Side-chain chemistry of a minibinder against DNA polymerase III subunit chi

A surface that mixes aromatic rings, small polar groups and charged side chains poses a problem of balance. A binder has to cover the nonpolar parts while compensating the polar groups that it separates from water. The site considered here, on DNA polymerase III subunit chi from Sphingomonadales, presented such a mixture, largely on loops. All structures and outcomes below were computed, and no binding was measured.

Target sequence: MQADFYLLETGGPELALAPLAGKVLETGGRLLVVAGEAGARERISQALWSAGATSFLANGIAGGDHDARQPILIAQDVAPANGARFLALADGVWREPGEGDFDRVLLVFGEAERAAARETWRLLKGREGWACRFYRREGRKWTQAG

Starting minibinder, 69 residues: NDDEEEEEEEESLYSQVVKVLKKLEDPSKEVKQFAFVMDFPKDERVKYLRYFLKYVRGVVAEQEAKRAQ

Here is the predicted structure of the unmutated complex.
């Protein structure tokens, strides 16, 4: 299992989510985005819809009648109702993937969640079968820093 | 009534999307995306069409800017 840690020093989680979503959708894959706050889920949804003049990151907030068909599903909990194999935890709160069949999990966190993310990193690094990578933004690019 | 107004807006958006797609030199990707939008259930389709129209207008604008260079 691979966990990728994305530090947001400025801006919102869409800075990590939009490039990821673009790559996932390009391969025909699906993404589950998880954030606990309803306002955060709404902001993420709007940001992905507006993520560039020539991008089309179609998405929906979970709980409607169309969850199963969303290419990007934005939910309160880890429940991949759209069949996603990629999970993004977009509010800095670690949630165990559980029995969900994910190929990769991302944790996107800001300064307020940094201490908790460091503890999660230590936990996962000690867990058998897990690999962790750390990314920071340099200019407009995400670069691996650990 | 509300159902009739939504149907009229959907038809207007559909017509506008078709007109914009005809401006693309190679619309093959956008036609597939349009099919996804039109296959979406009726109760959400107008929302997706509004976003899609904005998107394809952006693609046309980028194409036109490159041609002007």
């Amino acid at each position: 299992m691979q966990a990728d840690f994305y530090l947001l020093e400025t801006g919102g989680p869409e800075l990590a989510l939009a490039p990821l979503a673009g790559k996932v959708l390009e391969t025909g894959g699906r993404l589950l985005v998880v954030a606990g706050e309803a306002g955060a889920r709404e902001r993420i949804s709007q940001a992905l819809w507006s993520a560039g003049a020539t991008s089309f990151l179609a998405n929906g907030i979970a709980g409607g009648d169309h969850d199963a068909r969303q290419p990007i599903l934005i939910a309160q909990d880890v429940a991949p109702a759209n069949g996603a194999r990629f999970l993004a935890l977009a509010d800095g709160v670690w949630r165990e993937p559980g029995e969900g069949d994910f190929d990769r999990v991302l944790l996107v966190f800001g300064e307020a969640e940094r201490a908790a993310a460091r503890e999660t990193w230590r936990l996962l690094k000690g867990r058998e079968g897990w690999a962790c990578r750390f990314y920071r933004r340099e200019g407009r690019k995400w670069t691996q820093a650990g | 009534n509300d159902d009739e107004e939504e149907e009229e807006e959907e038809e207007s958006l559909y017509s506008q999307v078709v007109k914009v797609l005809k401006k693309l030199e190679d619309p093959s990707k956008e036609v597939k995306q349009f099919a996804f939008v039109m296959d979406f259930p009726k109760d959400e389709r107008v929302k997706y069409l509004r976003y899609f129209l904005k998107y394809v207008r952006g693609v046309v604008a980028e194409q036109e800017a490159k041609r002007a260079q």

In the starting model, the binder's second helix placed Phe36 against target Pro71, Val37 against target Phe56 and Asp39 beside target Arg69. The following loop lay over the target's His66, Arg69 and Gln70. From the third helix, binder Tyr48, Tyr51, Phe52 and Tyr55 covered the target's Trp49 and its Thr54 to Phe56 loop. Each round altered the best design so far, called the parent, and was compared with it.

Round 1 combined F40D with Y48L and was disfavored by the calculation. In the parent, binder Phe40 rested on target His66, Arg69 and Gln70, while binder Tyr48 lay against target Trp49 and hydrogen-bonded to Gln70 and the Asn59 backbone. The variant could not be placed reliably. Leucine cannot make those bonds and aspartate offers little nonpolar surface, so either change could have contributed.

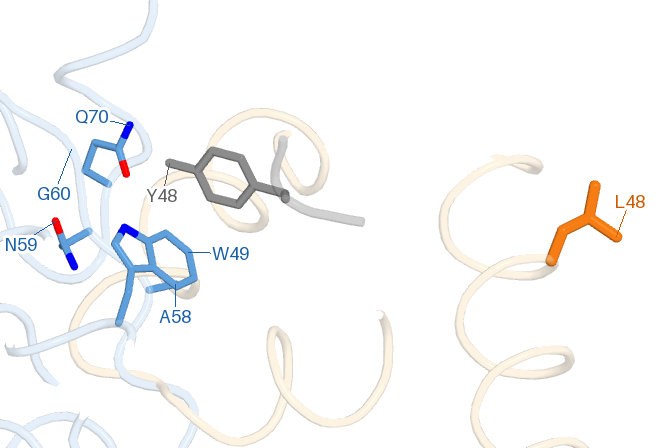
Y48L is shown with the variant laid onto the parent's pose, the old side chain gray, the new one orange, and target Trp49, Asn59 and Gln70 blue. In every panel, a dashed line is a polar contact in that particular model; a bond that most other predictions lack is treated as absent in the text.

In round 2, F36Y, P41A, E44H and Y48K were together computed to be unfavorable. Besides replacing Tyr48, they altered the binder's ring on target Pro71, its proline against target His66 and Arg69, and its glutamate against His66. No dependable arrangement of the complex emerged, and the cost could not be divided among the changes.

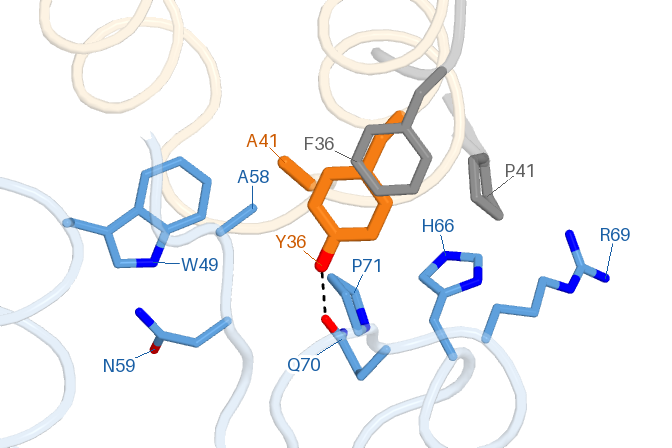
F36Y and P41A appear with target His66, Arg69 and Pro71.

Round 3 introduced K32Q and D39S, which the calculation favored, and both entered the parent. Binder position 32 had no stable contact before or after. Ser39 kept the backbone hydrogen bond to target Arg69 but gave up the aspartate's salt bridge. That charge pair therefore seemed dispensable, as exposed ones often are, although the contacts did not explain the gain.

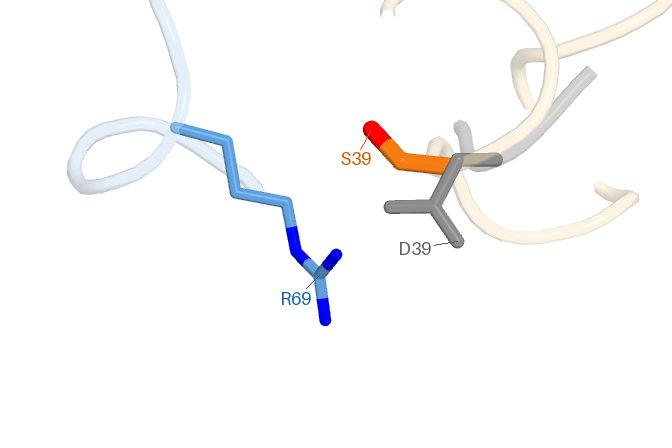
D39S is shown beside target Arg69.

The single change of round 4, Y55Q, was strongly disfavored. Binder Tyr55 had spread across target Thr54, Ser55 and Phe56, and with glutamine the model found no convincing placement. A broad, rigid ring probably covered this loop in a way that a flexible amide could not.

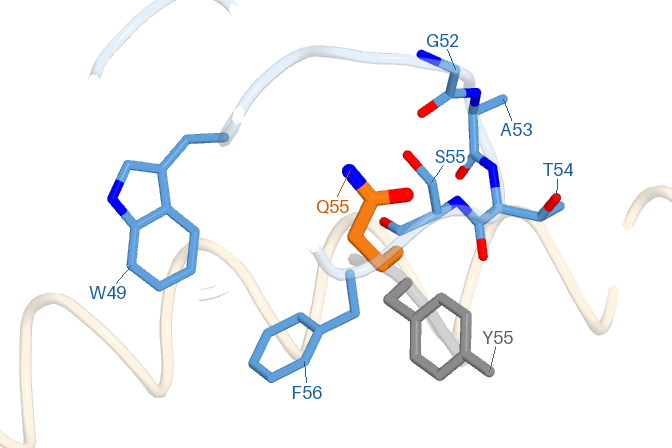
Y55Q is shown with target Thr54, Ser55 and Phe56.

Round 5 made the changes P41Q, D43H, Y55R and E62N, a set computed to be highly unfavorable. In the parent, Pro41 touched target His66, Asp43 hydrogen-bonded to it while lying near the like charge of target Asp65, and Glu62 met target Thr54. The variant's position was uncertain. Any relief of charge repulsion was apparently outweighed, plausibly in part by the loss of the Tyr55 ring.

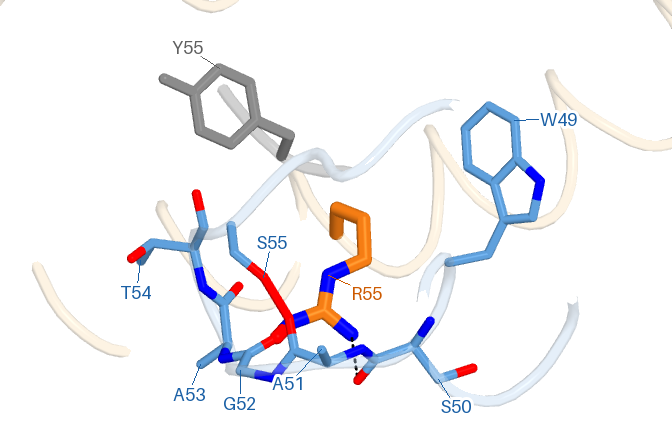
Y55R appears among target Trp49, Ala53, Thr54 and Ser55.

A35D, F40Q, Y48E and G58A followed in round 6 and were heavily disfavored. Binder Ala35 had made no lasting contact, and Gly58 only grazed target Ala53 and Thr54. The likelier losses were binder Phe40, against target Arg69, and binder Tyr48, at target Trp49 and Gln70. Both rings became flexible polar chains, and no reliable complex was obtained.

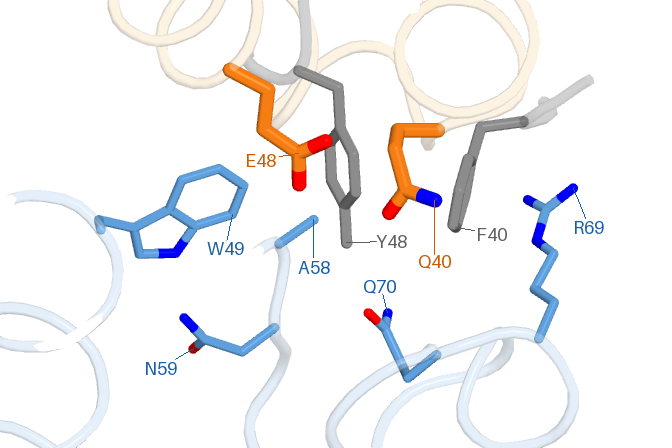
Y48E and F40Q are drawn with target Trp49, Arg69 and Gln70.

Round 7 paired S39A with F52A, and the calculation disfavored the pair by a wide margin. The binder could no longer be positioned with confidence. Its Ser39 had reached target Arg69 through a backbone hydrogen bond, which alanine might preserve, whereas its Phe52 had packed against target Phe56. Cutting that ring back to a methyl group seemed the more probable cause.

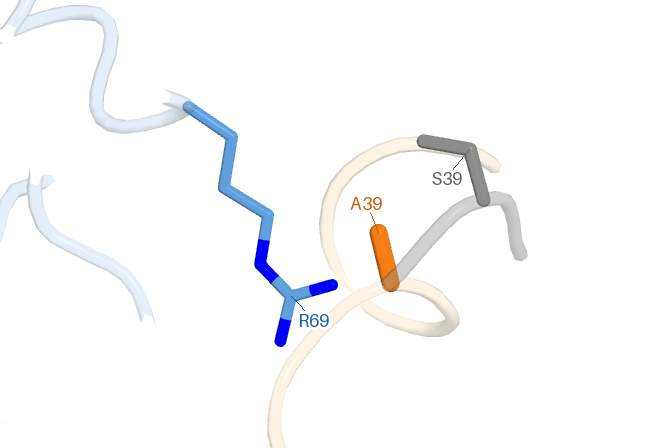
S39A is shown next to target Arg69.

In round 8, Y51H alone was computed to be favorable and was carried forward. Binder His51 lay against target Trp49 as the tyrosine had, and elsewhere binder Phe36 gained a contact with target Ala58. The smaller ring kept a flat face for the tryptophan and may have let the helices settle more closely on the target.

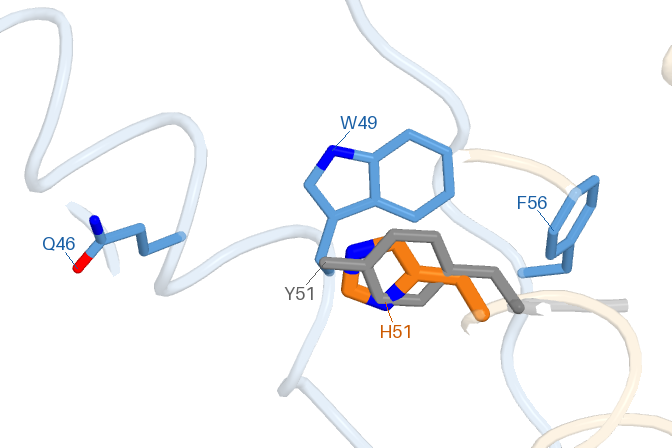
Y51H appears with target Gln46, Trp49 and Phe56.

Round 9 brought F40L and Y48F, which were strongly disfavored. Binder Leu40 only brushed target Arg69, where phenylalanine had covered His66, Arg69 and Gln70. Binder Phe48 still met target Trp49 and also touched Ala58, but without a hydroxyl it lost the hydrogen bonds to Asn59 and Gln70. Binder Phe36 lost its own contact with Ala58. The penalty could have come from thinner packing, unpartnered polar groups or both.

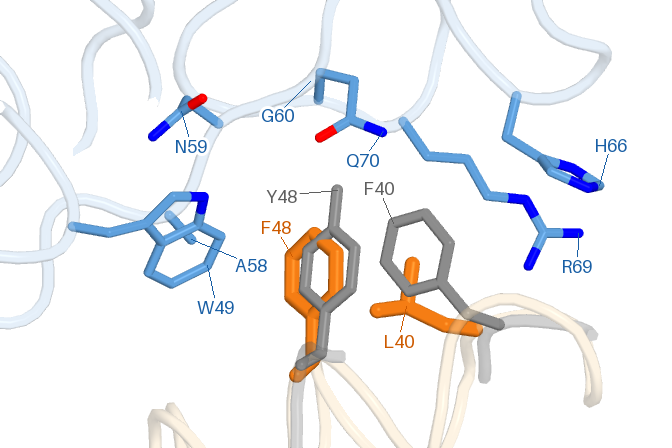
Y48F and F40L are shown with target Trp49, Ala58, Asn59, Arg69 and Gln70.

Y48K and Y55F, in round 10, were computed to be very unfavorable. The model gave no trustworthy placement. Lysine at binder position 48 was probably a poor substitute for a ring that both covered target Trp49 and held a hydroxyl toward Asn59 and Gln70. Whether binder Tyr55 needed its own hydroxyl could not be separated from that loss.

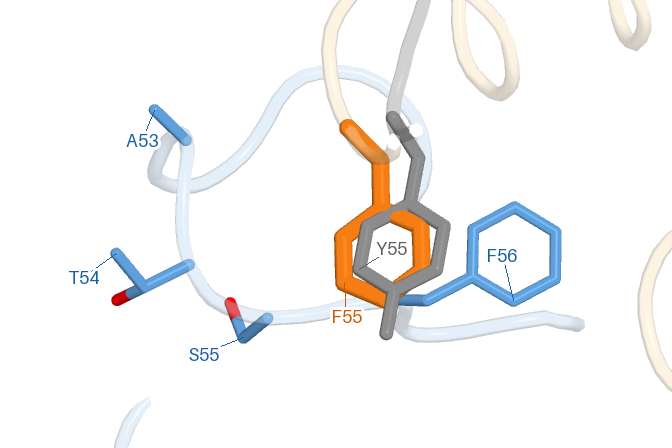
Y55F is drawn beside target Ala53, Thr54, Ser55 and Phe56.

Round 11 combined N1S, Y14L, Q33H and F40L; the calculation favored the set, which became the parent. Binder positions 1 and 14 made no stable contact. His33 packed against target Phe56, which glutamine had only grazed, and binder Val59 gained a contact with target Thr54. Binder Leu40 rested on target Arg69 but did not reach His66 or Gln70. The new ring against Phe56 was a plausible source of the gain, though it was not isolated. Since leucine was tolerated here, Y48F became the stronger suspect in round 9.

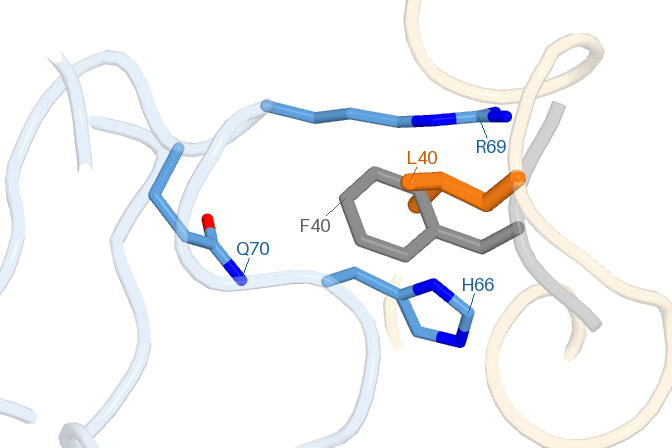
F40L is shown with target His66, Arg69 and Gln70.

In round 12, E44A with Y48F was computed to be unfavorable. Binder Ala44 still touched target His66, while binder Phe48 packed on target Trp49 and Ala58 and again lacked the hydrogen bonds to Asn59 and Gln70. With packing preserved at both positions, the missing hydroxyl was the simplest explanation, although E44A may have contributed.

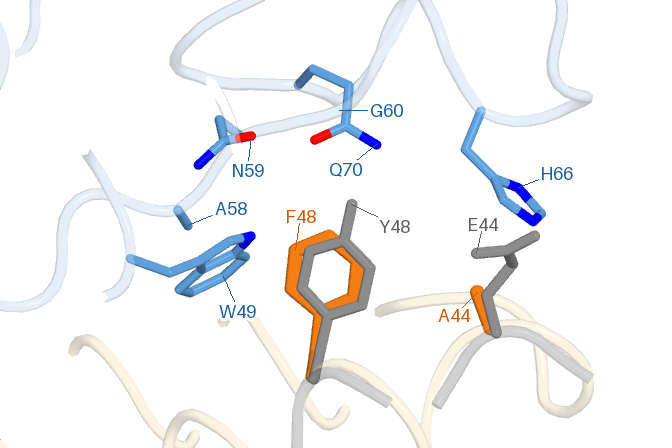
Y48F and E44A appear with target Trp49, Asn59, His66 and Gln70.

F52V was the only change in round 13, and it was heavily disfavored. Binder Val52 still touched target Phe56, so merely keeping that contact was not enough. Valine offers less surface than a phenyl ring, and its branched shape suits a helix less well. Either property could have accounted for the result.

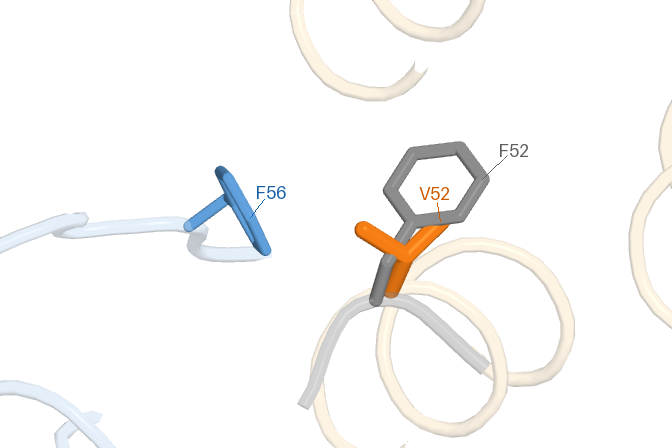
F52V is shown against target Phe56.

Round 14 applied D43K, E44F, Y48H and Y55F, with a strongly unfavorable computed outcome. The parent's Asp43 had hardly touched target His66, while its Glu44 lay against that residue. The variant had no reliable placement from which to read new contacts. Histidine at binder position 48 is aromatic and polar, but may have been too short to reach target Asn59 and Gln70.

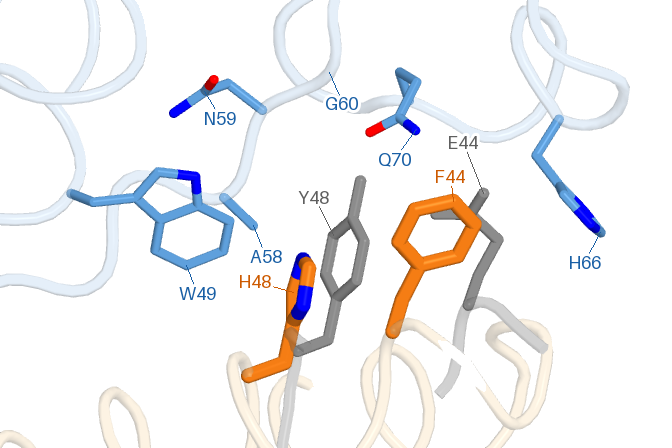
Y48H and E44F are drawn with target Trp49, Asn59, His66 and Gln70.

In round 15, L40I, E44A, Y48R and V59A were disfavored by a large margin. The replaced binder residues had packed on target Arg69, His66, Trp49 and Thr54, respectively, and the model no longer settled on a complex. Arginine can stack and donate hydrogen bonds, but its geometry differs from tyrosine's, and the alanines may have thinned the packing further.

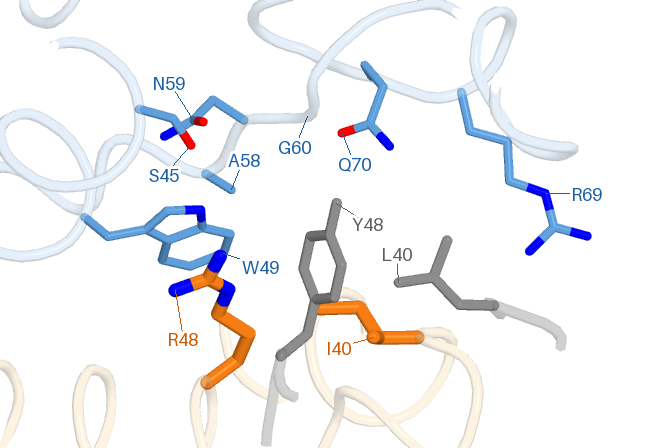
Y48R and L40I appear with target Trp49, Asn59, Arg69 and Gln70.

Round 16 comprised E44R, Y48H, V59P and E62M and was computed to be highly unfavorable. All lay in the binder's third helix, where Glu44 had met target His66 and both Val59 and Glu62 had met target Thr54. The variant's placement was unresolved. Proline lacks the amide hydrogen that a helix relies on, so distortion may have compounded the loss of Tyr48.

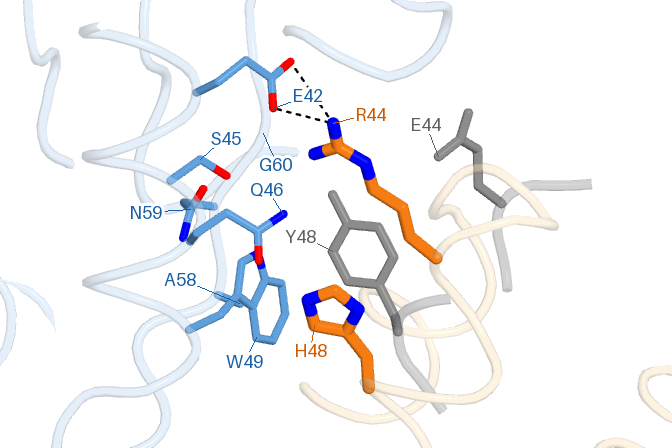
Y48H and E44R are shown with target Glu42, Gln46, Trp49 and Asn59.

D2E, H33E, Y48D and H51Y made up round 17, which the calculation strongly disfavored. Binder position 2 had no stable contact, and H51Y reversed an earlier gain beside target Trp49. The other changes put carboxylates where rings had met target Phe56 and Trp49. No credible complex resulted, consistent with the cost of burying negative charge against aromatic faces.

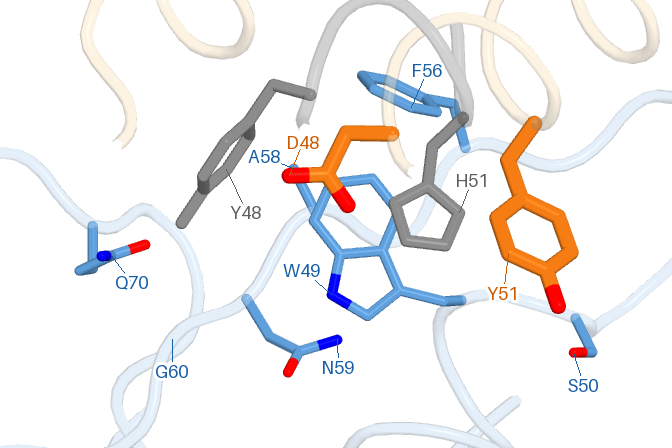
Y48D and H51Y are drawn with target Trp49, Phe56, Asn59 and Gln70.

The best design overall was that of round 11, which carried N1S, Y14L, K32Q, Q33H, D39S, F40L and Y51H. It was strongly favored over the starting design, and its interface was predicted with confidence.

Final sequence: SDDEEEEEEEESLLSQVVKVLKKLEDPSKEVQHFAFVMSLPKDERVKYLRHFLKYVRGVVAEQEAKRAQ

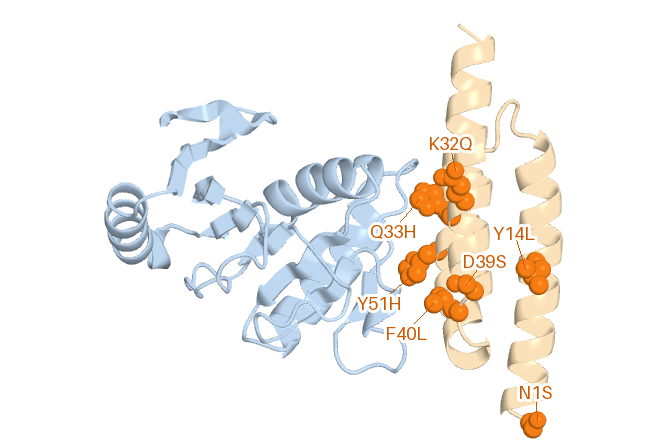
The final complex is shown with the target pale blue, the binder pale orange and the side chains that differ from the start as orange spheres.

The predictions favored a binder that met the target's Trp49 and its Thr54 to Phe56 loop with rings. Single changes gave the clearest evidence, supporting binder Phe52 against target Phe56, Tyr55 across the loop, and histidine over tyrosine at position 51 beside target Trp49. Binder Tyr48 appeared to need both its ring, for Trp49, and its hydroxyl, for target Asn59 and Gln70. Every variant lacking it was disfavored, although it was never changed alone.

Around this center, the favored model placed binder His33 and Val37 on target Phe56, binder Phe36 on target Ala58 and Pro71, and binder Val59 and Glu62 on target Thr54. Binder Pro41 and Glu44 covered target His66, and at target Arg69 a backbone hydrogen bond and leucine packing served without a salt bridge. The predictions argued against shrinking binder Phe52 to a small aliphatic residue, removing the Tyr48 hydroxyl, or exchanging Tyr48 or Tyr55 for flexible polar or charged side chains.